# Swapping side chains on a minibinder for a Stenotrophomonas DUF3757 protein

A lysine rising from a strand, close to leucines and an isoleucine, marks this site on the target, a DUF3757 domain-containing protein from Stenotrophomonas. The binder has 81 residues and three helices. Every structure and binding effect here comes from a computer model, with nothing measured.

Target sequence: MKYVHGLLLLCLSTGVAGTAAAQEEHCPSPGSIRALPHGLYLVDDPGSPRWLGIAQGGVGGAVTGFASGIVRPHADDETIGFLHGCSYHLQRGEILLKHEDGNDLVALKNLPAWERKKGLFGIVYHECTGPAQVCRFSR

Starting binder: DSLYRFLYKQALFNDYIDYFWQYMFKKILKYLDRKERRERGGRREEEEEEEERELIKDLQEYRREFRRFYIILYIIYILLA

This is the structural model for those sequences.
Amino acid sequence: MKYVHGLLLLCLSTGVAGTAAAQEEHCPSPGSIRALPHGLYLVDDPGSPRWLGIAQGGVGGAVTGFASGIVRPHADDETIGFLHGCSYHLQRGEILLKHEDGNDLVALKNLPAWERKKGLFGIVYHECTGPAQVCRFSR
Amino acid sequence: DSLYRFLYKQALFNDYIDYFWQYMFKKILKYLDRKERRERGGRREEEEEEEERELIKDLQEYRREFRRFYIILYIIYILLA
């Protein structure tokens, strides 16, 4: 007579079942960006929000790589901030793509990839210069 | 180059530029959605050409305002350096 049940599932499942409730997102890969007429750059993957960039005069050409993700900090928590956008290198210049929902409030993920920086006038922001897929955040 | 990237980023932190950007963002997405629907219908209309002309004018205005603000930042940066 053999009775084998119980907590064996619990011991084996701890490492695999540790999924977060919120889905992590990341900056779009450079290859997913479509160059459109009039200096517009679009990410329009099915089932995902869109990203859009507007190139300035003298800026343009093919997307050549990822530059950085940018989050503006929320005053109360350095790990929460407004998703400013994701920037990319072009053949001529650089472009920032903004998320369709604007400057959404997000939580930073993969925190070691984000670096706190200061701009002009003491403006603080977080920047992730690693590959697009490591610049992660969640809603 | 590196100065352009720094000042470009700073210009986009400005609330006026960001507000103008969000206004343009909505107009551009709406235009793209309408254009996609008409292309599925298989025809390009005179109305589409007018909408494109209006979009180009709005883009030119946004780019003009951004350039003006960028130049102001550039001057401030040089004076502070």

Each mutant is compared with the reference, the best design so far. Swaps are always in the binder and carry forward only when a mutant becomes the reference.

## W to Y at position 21, L to F at position 55

Binder W21 rests on target L52, I54 and K98, while binder L55 has no lasting partner. What do tyrosine and phenylalanine change?

The ranking hardly moves. Y21 still meets target I54 and K98 and adds backbone hydrogen bonds, while F55 reaches target H38 and L40. Losses elsewhere may offset these gains.

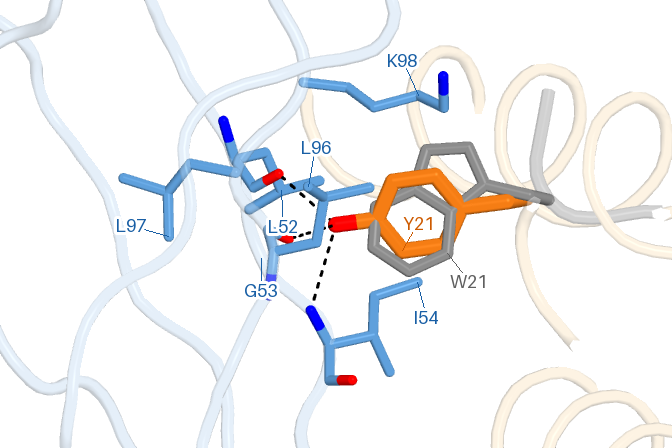
W (gray) to Y (orange) at position 21, with target residues including I54 and K98 in blue. The close-ups each come from a single predicted structure, whose polar contacts are dashed; the text counts only contacts that most of the models share.

## I to H at position 56, R to W at position 63

Binder I56 touches target H38, and binder R63 hydrogen-bonds to the target backbone at H38 and A55. How do histidine and tryptophan fare?

The modelled interaction gets much weaker. H56 only grazes target H38, and W63 keeps the A55 bond but loses the other. A loosened hold on the H38 loop, through either swap, may be responsible.

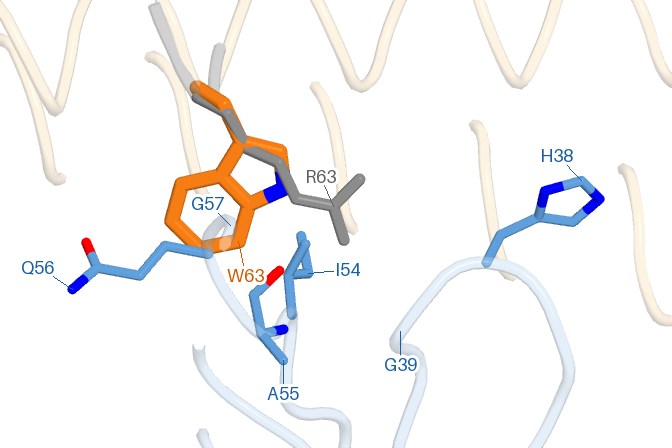
R to W at position 63, near target H38, A55 and Q56.

## F to D at position 6

Binder F6 lies against target loop residues G119 and L120. What happens with an acid here?

Predicted binding stays level. D6 retains target L120, and new contacts from other binder residues to that loop may compensate for the ring.

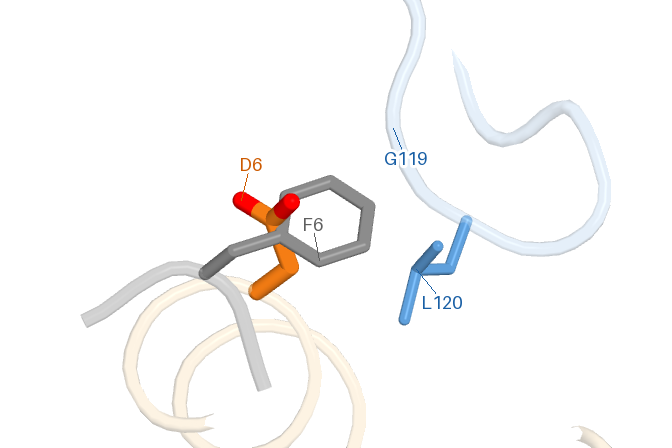
F to D at position 6, beside target G119 and L120.

## I to L at position 76

Binder I76 leans on target F121. Does leucine's different branching matter?

By the model, hardly at all. L76 meets the same ring, which seems to accept either hydrophobic shape.

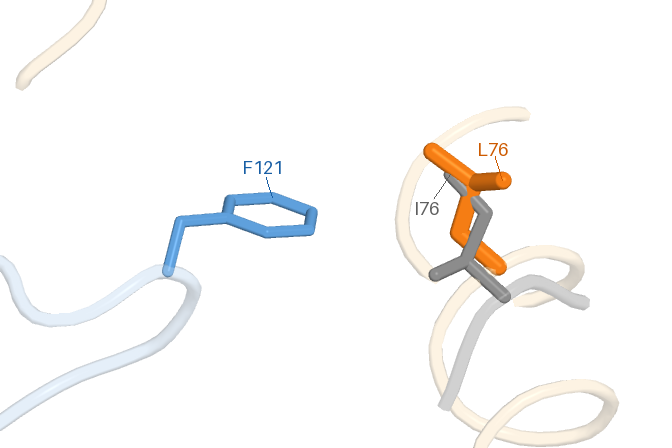
I to L at position 76, with target F121.

## F to Y at position 6

What does a hydroxyl do to binder F6, whose ring covers target G119 and L120?

The mutant ranks about the same. Y6 touches target G119 and hydrogen-bonds to the L120 backbone. With aspartate also tolerated, this position looks permissive.

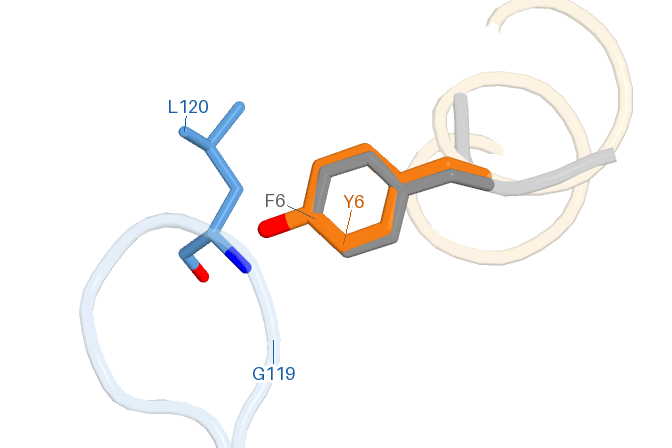
F to Y at position 6, against target G119 and L120.

## D to E at position 18

Binder D18 forms a salt bridge with target K98 and a hydrogen bond with N103. How does a longer acid compare?

The modelled interaction is essentially unchanged. E18 keeps both links, probably because flexible side chains absorb the extra length.

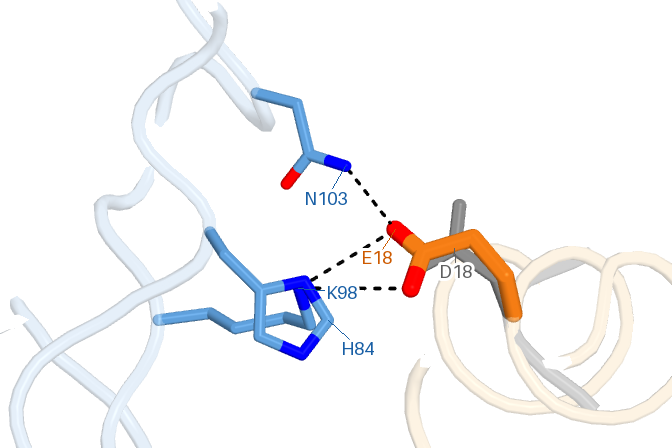
D to E at position 18, facing target K98 and N103.

## D to W at position 18, I to Q at position 56

Binder D18 pairs with target K98 and N103, and binder I56 meets target H38. What follows from tryptophan and glutamine?

Together they are expected to hurt. W18 lies against target K98, G102 and N103 without the polar links, while Q56 still touches H38. The lost salt bridge is a plausible cause, though neither swap is tested alone.

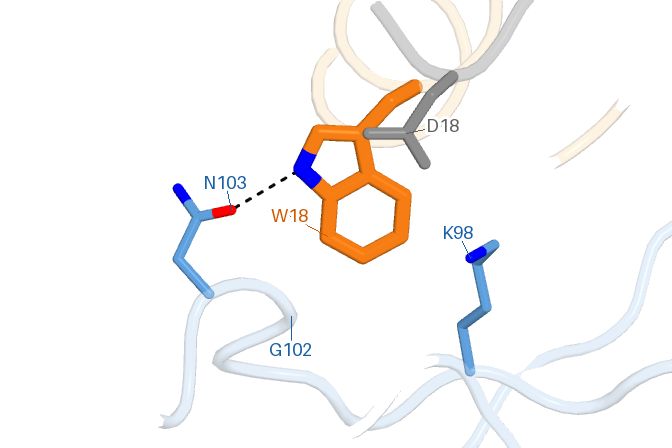
D to W at position 18, by target K98, G102 and N103.

## L to H at position 29, D to P at position 33

Binder L29 contacts target R50 and E100, and binder D33 pairs its charge with that arginine. How do histidine and proline perform?

This mutant ranks worse. H29 hydrogen-bonds to target R50 but leaves E100, and P33 makes no lasting contact. Losing the salt bridge may matter, as may proline's tendency to disturb helices.

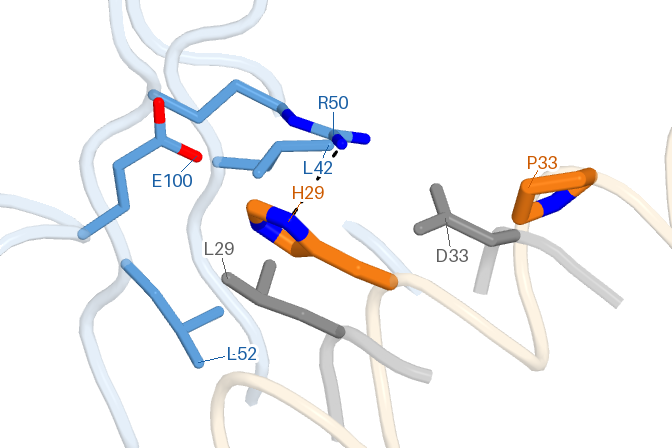
L to H at position 29 and D to P at position 33, near target R50 and E100.

## F to M at position 13

Binder F13 nestles among target I70, R72, H84, I123 and Y125. What does methionine do there?

It leaves predicted binding about where it is. M13 keeps target R72, H84 and Y125, and new polar links from binder L12 and D15 may make up the difference.

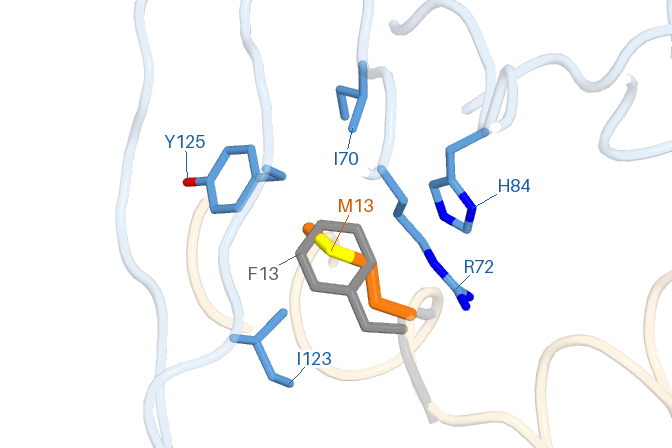
F to M at position 13, among target R72, H84 and Y125.

## F to Q at position 25

Binder F25 sits against target L52, H99 and E100. What is the effect of an amide?

The modelled interaction gets stronger, and this mutant becomes the reference. Q25 still touches target L52 and E100 while hydrogen-bonding to the backbone of K98 and H99. This stretch apparently favors polar partners, which phenylalanine cannot supply.

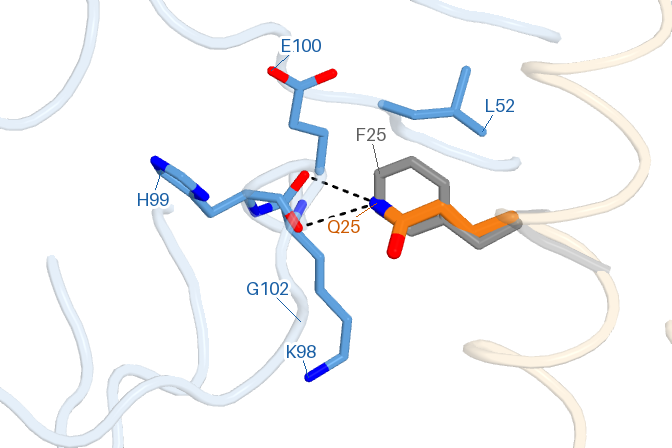
F to Q at position 25, alongside target K98, H99 and E100.

## Y to L at position 4, L to F at position 59

Binder Y4 only brushes target Q56, V59 and E94, while binder L59 rests on target L40. What comes of leucine and phenylalanine?

The design is far less likely to bind, by the model. F59 spreads over target H38, L40 and I54, but L4 finds no partner and binder Y8 loses its packing against target I95 and L96. Either swap might shift how the first helix sits.

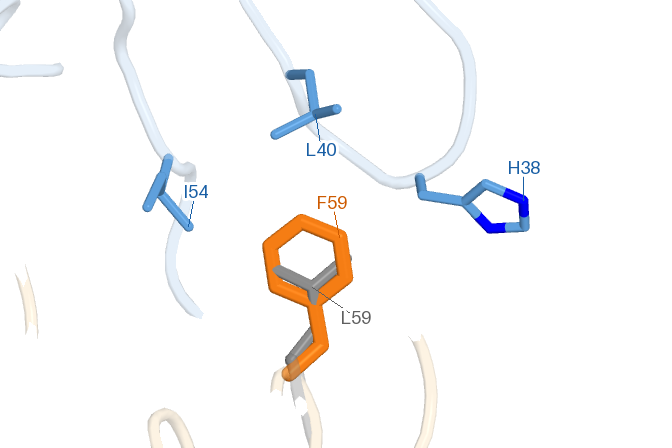
L to F at position 59, with target H38, L40 and I54.

## Q to L at position 10

Binder Q10 touches target G119 and L120 and hydrogen-bonds to the latter's backbone. How does leucine compare?

It ranks worse. L10 meets target I123 instead, and binder Y8, L12 and F13 each lose a contact. The hydrogen bond also vanishes harmlessly with aspartate at position 6, so the wider loosening seems the likelier explanation.

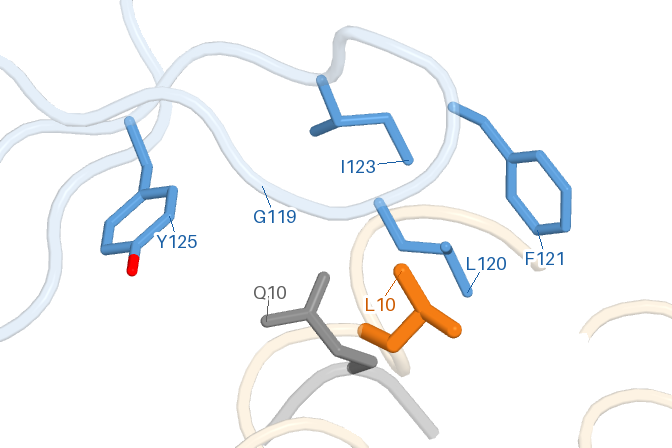
Q to L at position 10, near target G119, L120 and I123.

## W to F at position 21, Q to R at position 25

Binder W21 now contacts target G53, I54 and K98, and binder Q25 bonds to the target backbone at K98 and H99. What do phenylalanine and arginine bring?

The pair is expected to help, and both swaps enter the reference. F21 fits against target I54, L96 and K98, while R25 runs along target L52, K98 and E100, bonding to E100's backbone. Binder Q22 also gains target N103. The smaller ring, a positive charge near an acidic loop, or both could be responsible.

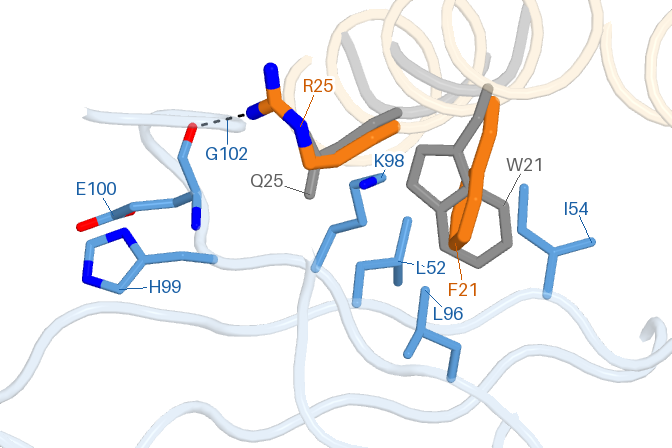
W to F at position 21 and Q to R at position 25, with target L96, K98 and E100.

## F to A at position 13, F to Y at position 66

Binder F13 covers the target patch around I70, H84 and Y125, and binder F66 touches target Q56. Where do alanine and tyrosine leave the design?

Predicted binding weakens. Y66 keeps its partner, but A13 offers only a backbone hydrogen bond to target R72. Since methionine is tolerated, lost bulk at position 13 is a reasonable suspect, though unproven.

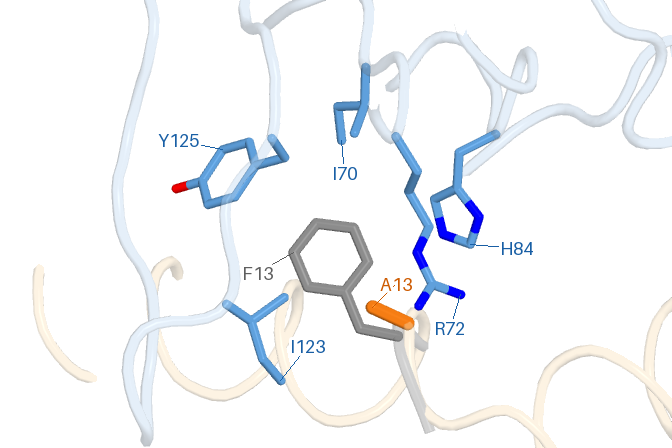
F to A at position 13, amid target I70, R72 and Y125.

## I to L at position 56

Binder I56 presses on target H38. Does leucine behave differently?

The ranking holds steady. L56 meets the same histidine, suggesting that either aliphatic shape serves.

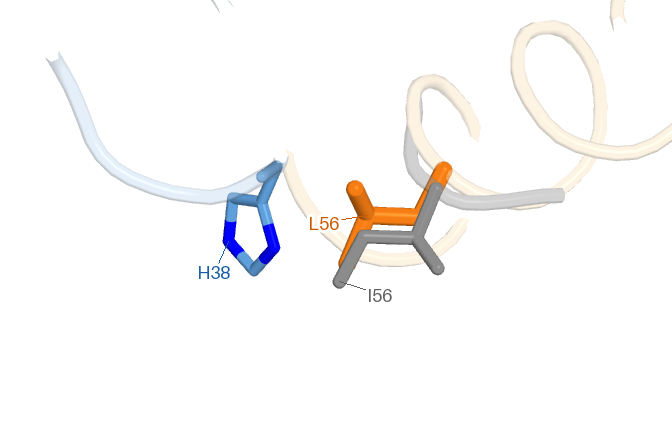
I to L at position 56, beside target H38.

## Y to F at position 8

Binder Y8 lies across target Q56, E94, I95 and L96, hydrogen-bonding to the L96 backbone. What does removing its hydroxyl do?

Very little, by the model. F8 keeps only target E94 and I95, while binder Y4 picks up target G93. The hydrogen bond appears dispensable.

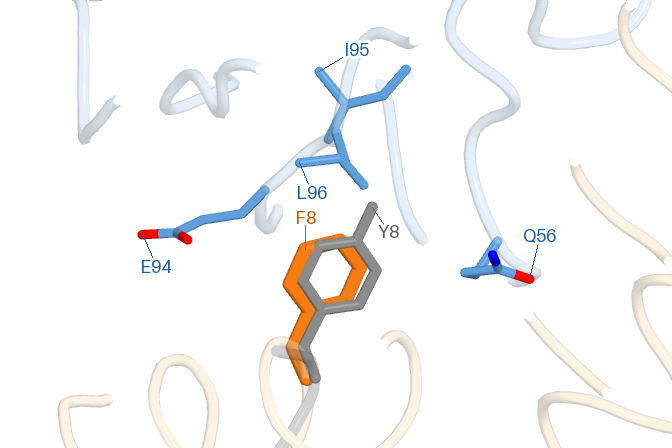
Y to F at position 8, over target E94, I95 and L96.

## M to E at position 24, L to F at position 55

Binder M24 contacts target I54, whereas binder L55 has no regular partner. How do glutamate and phenylalanine fare?

The mutant ranks far worse. E24 scarcely reaches target I54, and F55 again meets target H38 and L40. Because F55 is tolerated in an earlier pairing, suspicion falls on placing a charge beside hydrophobic I54, though that swap is not isolated.

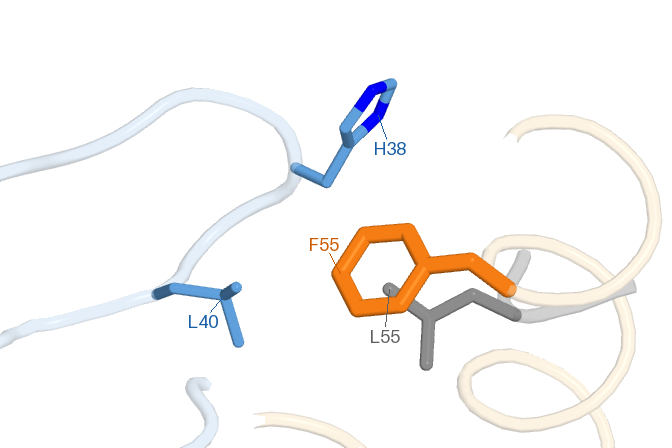
L to F at position 55, next to target H38 and L40.

## Y to T at position 62

Binder Y62 rests on target I54 and hydrogen-bonds to Q56. What happens with threonine, which also carries a hydroxyl?

The modelled interaction weakens sharply. T62 makes no lasting contact, and binder Q22 and R25 lose contacts too. Threonine is probably too short to reach either partner.

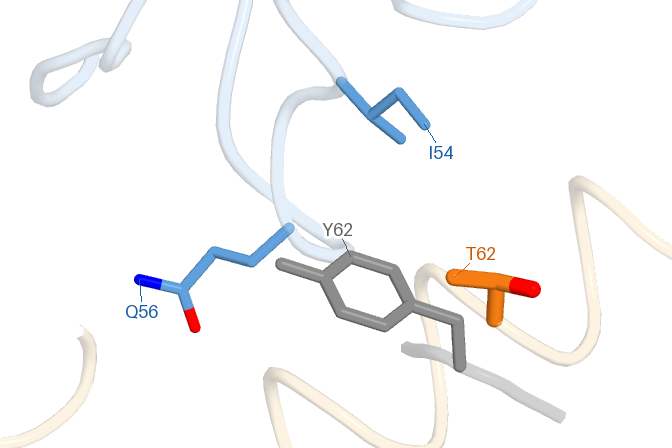
Y to T at position 62, opposite target I54 and Q56.

## The resulting design

The best design carries W to F at position 21 and F to R at position 25, the latter by way of glutamine. It ranks far better than the start, and its interface is predicted with confidence.

Final binder: DSLYRFLYKQALFNDYIDYFFQYMRKKILKYLDRKERRERGGRREEEEEEEERELIKDLQEYRREFRRFYIILYIIYILLA

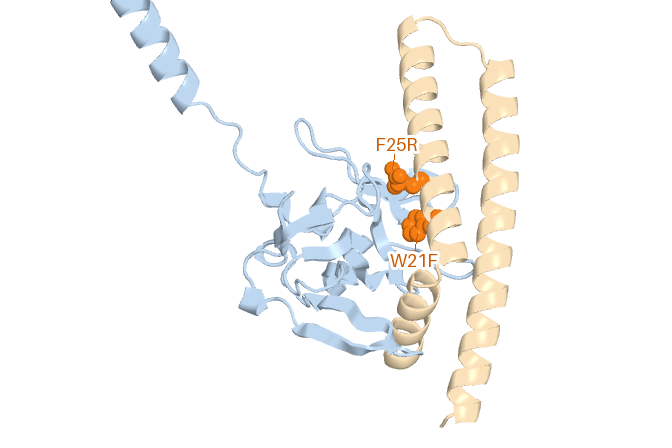
The final complex, target pale blue and binder pale orange, with the changed side chains F21 and R25 as orange spheres.

## What this target wants

The predictions favor hydrophobic cover over target L40, L52, I54 and L96, supplied by binder F21, M24, I28, L59 and the long aromatic Y62. They also favor a sizeable nonpolar side chain, phenylalanine or methionine, at binder position 13.

Around that core, the preferred binder residues are polar: glutamine or arginine at 25 for backbone hydrogen bonds, an acid at 18 facing target K98, D33 facing target R50, and Q10 and R63 beside target loops. Several of these preferences rest on paired swaps and remain tentative.

Binder position 6 accepts varied chemistry, and positions 8, 56 and 76 accept conservative swaps. The predictions argue against a short residue at 62 or leucine at 10. Less certainly, they disfavor charge at 24, alanine at 13, proline at 33 and bulky rings at 18, 59 or 63, even where those rings add contacts.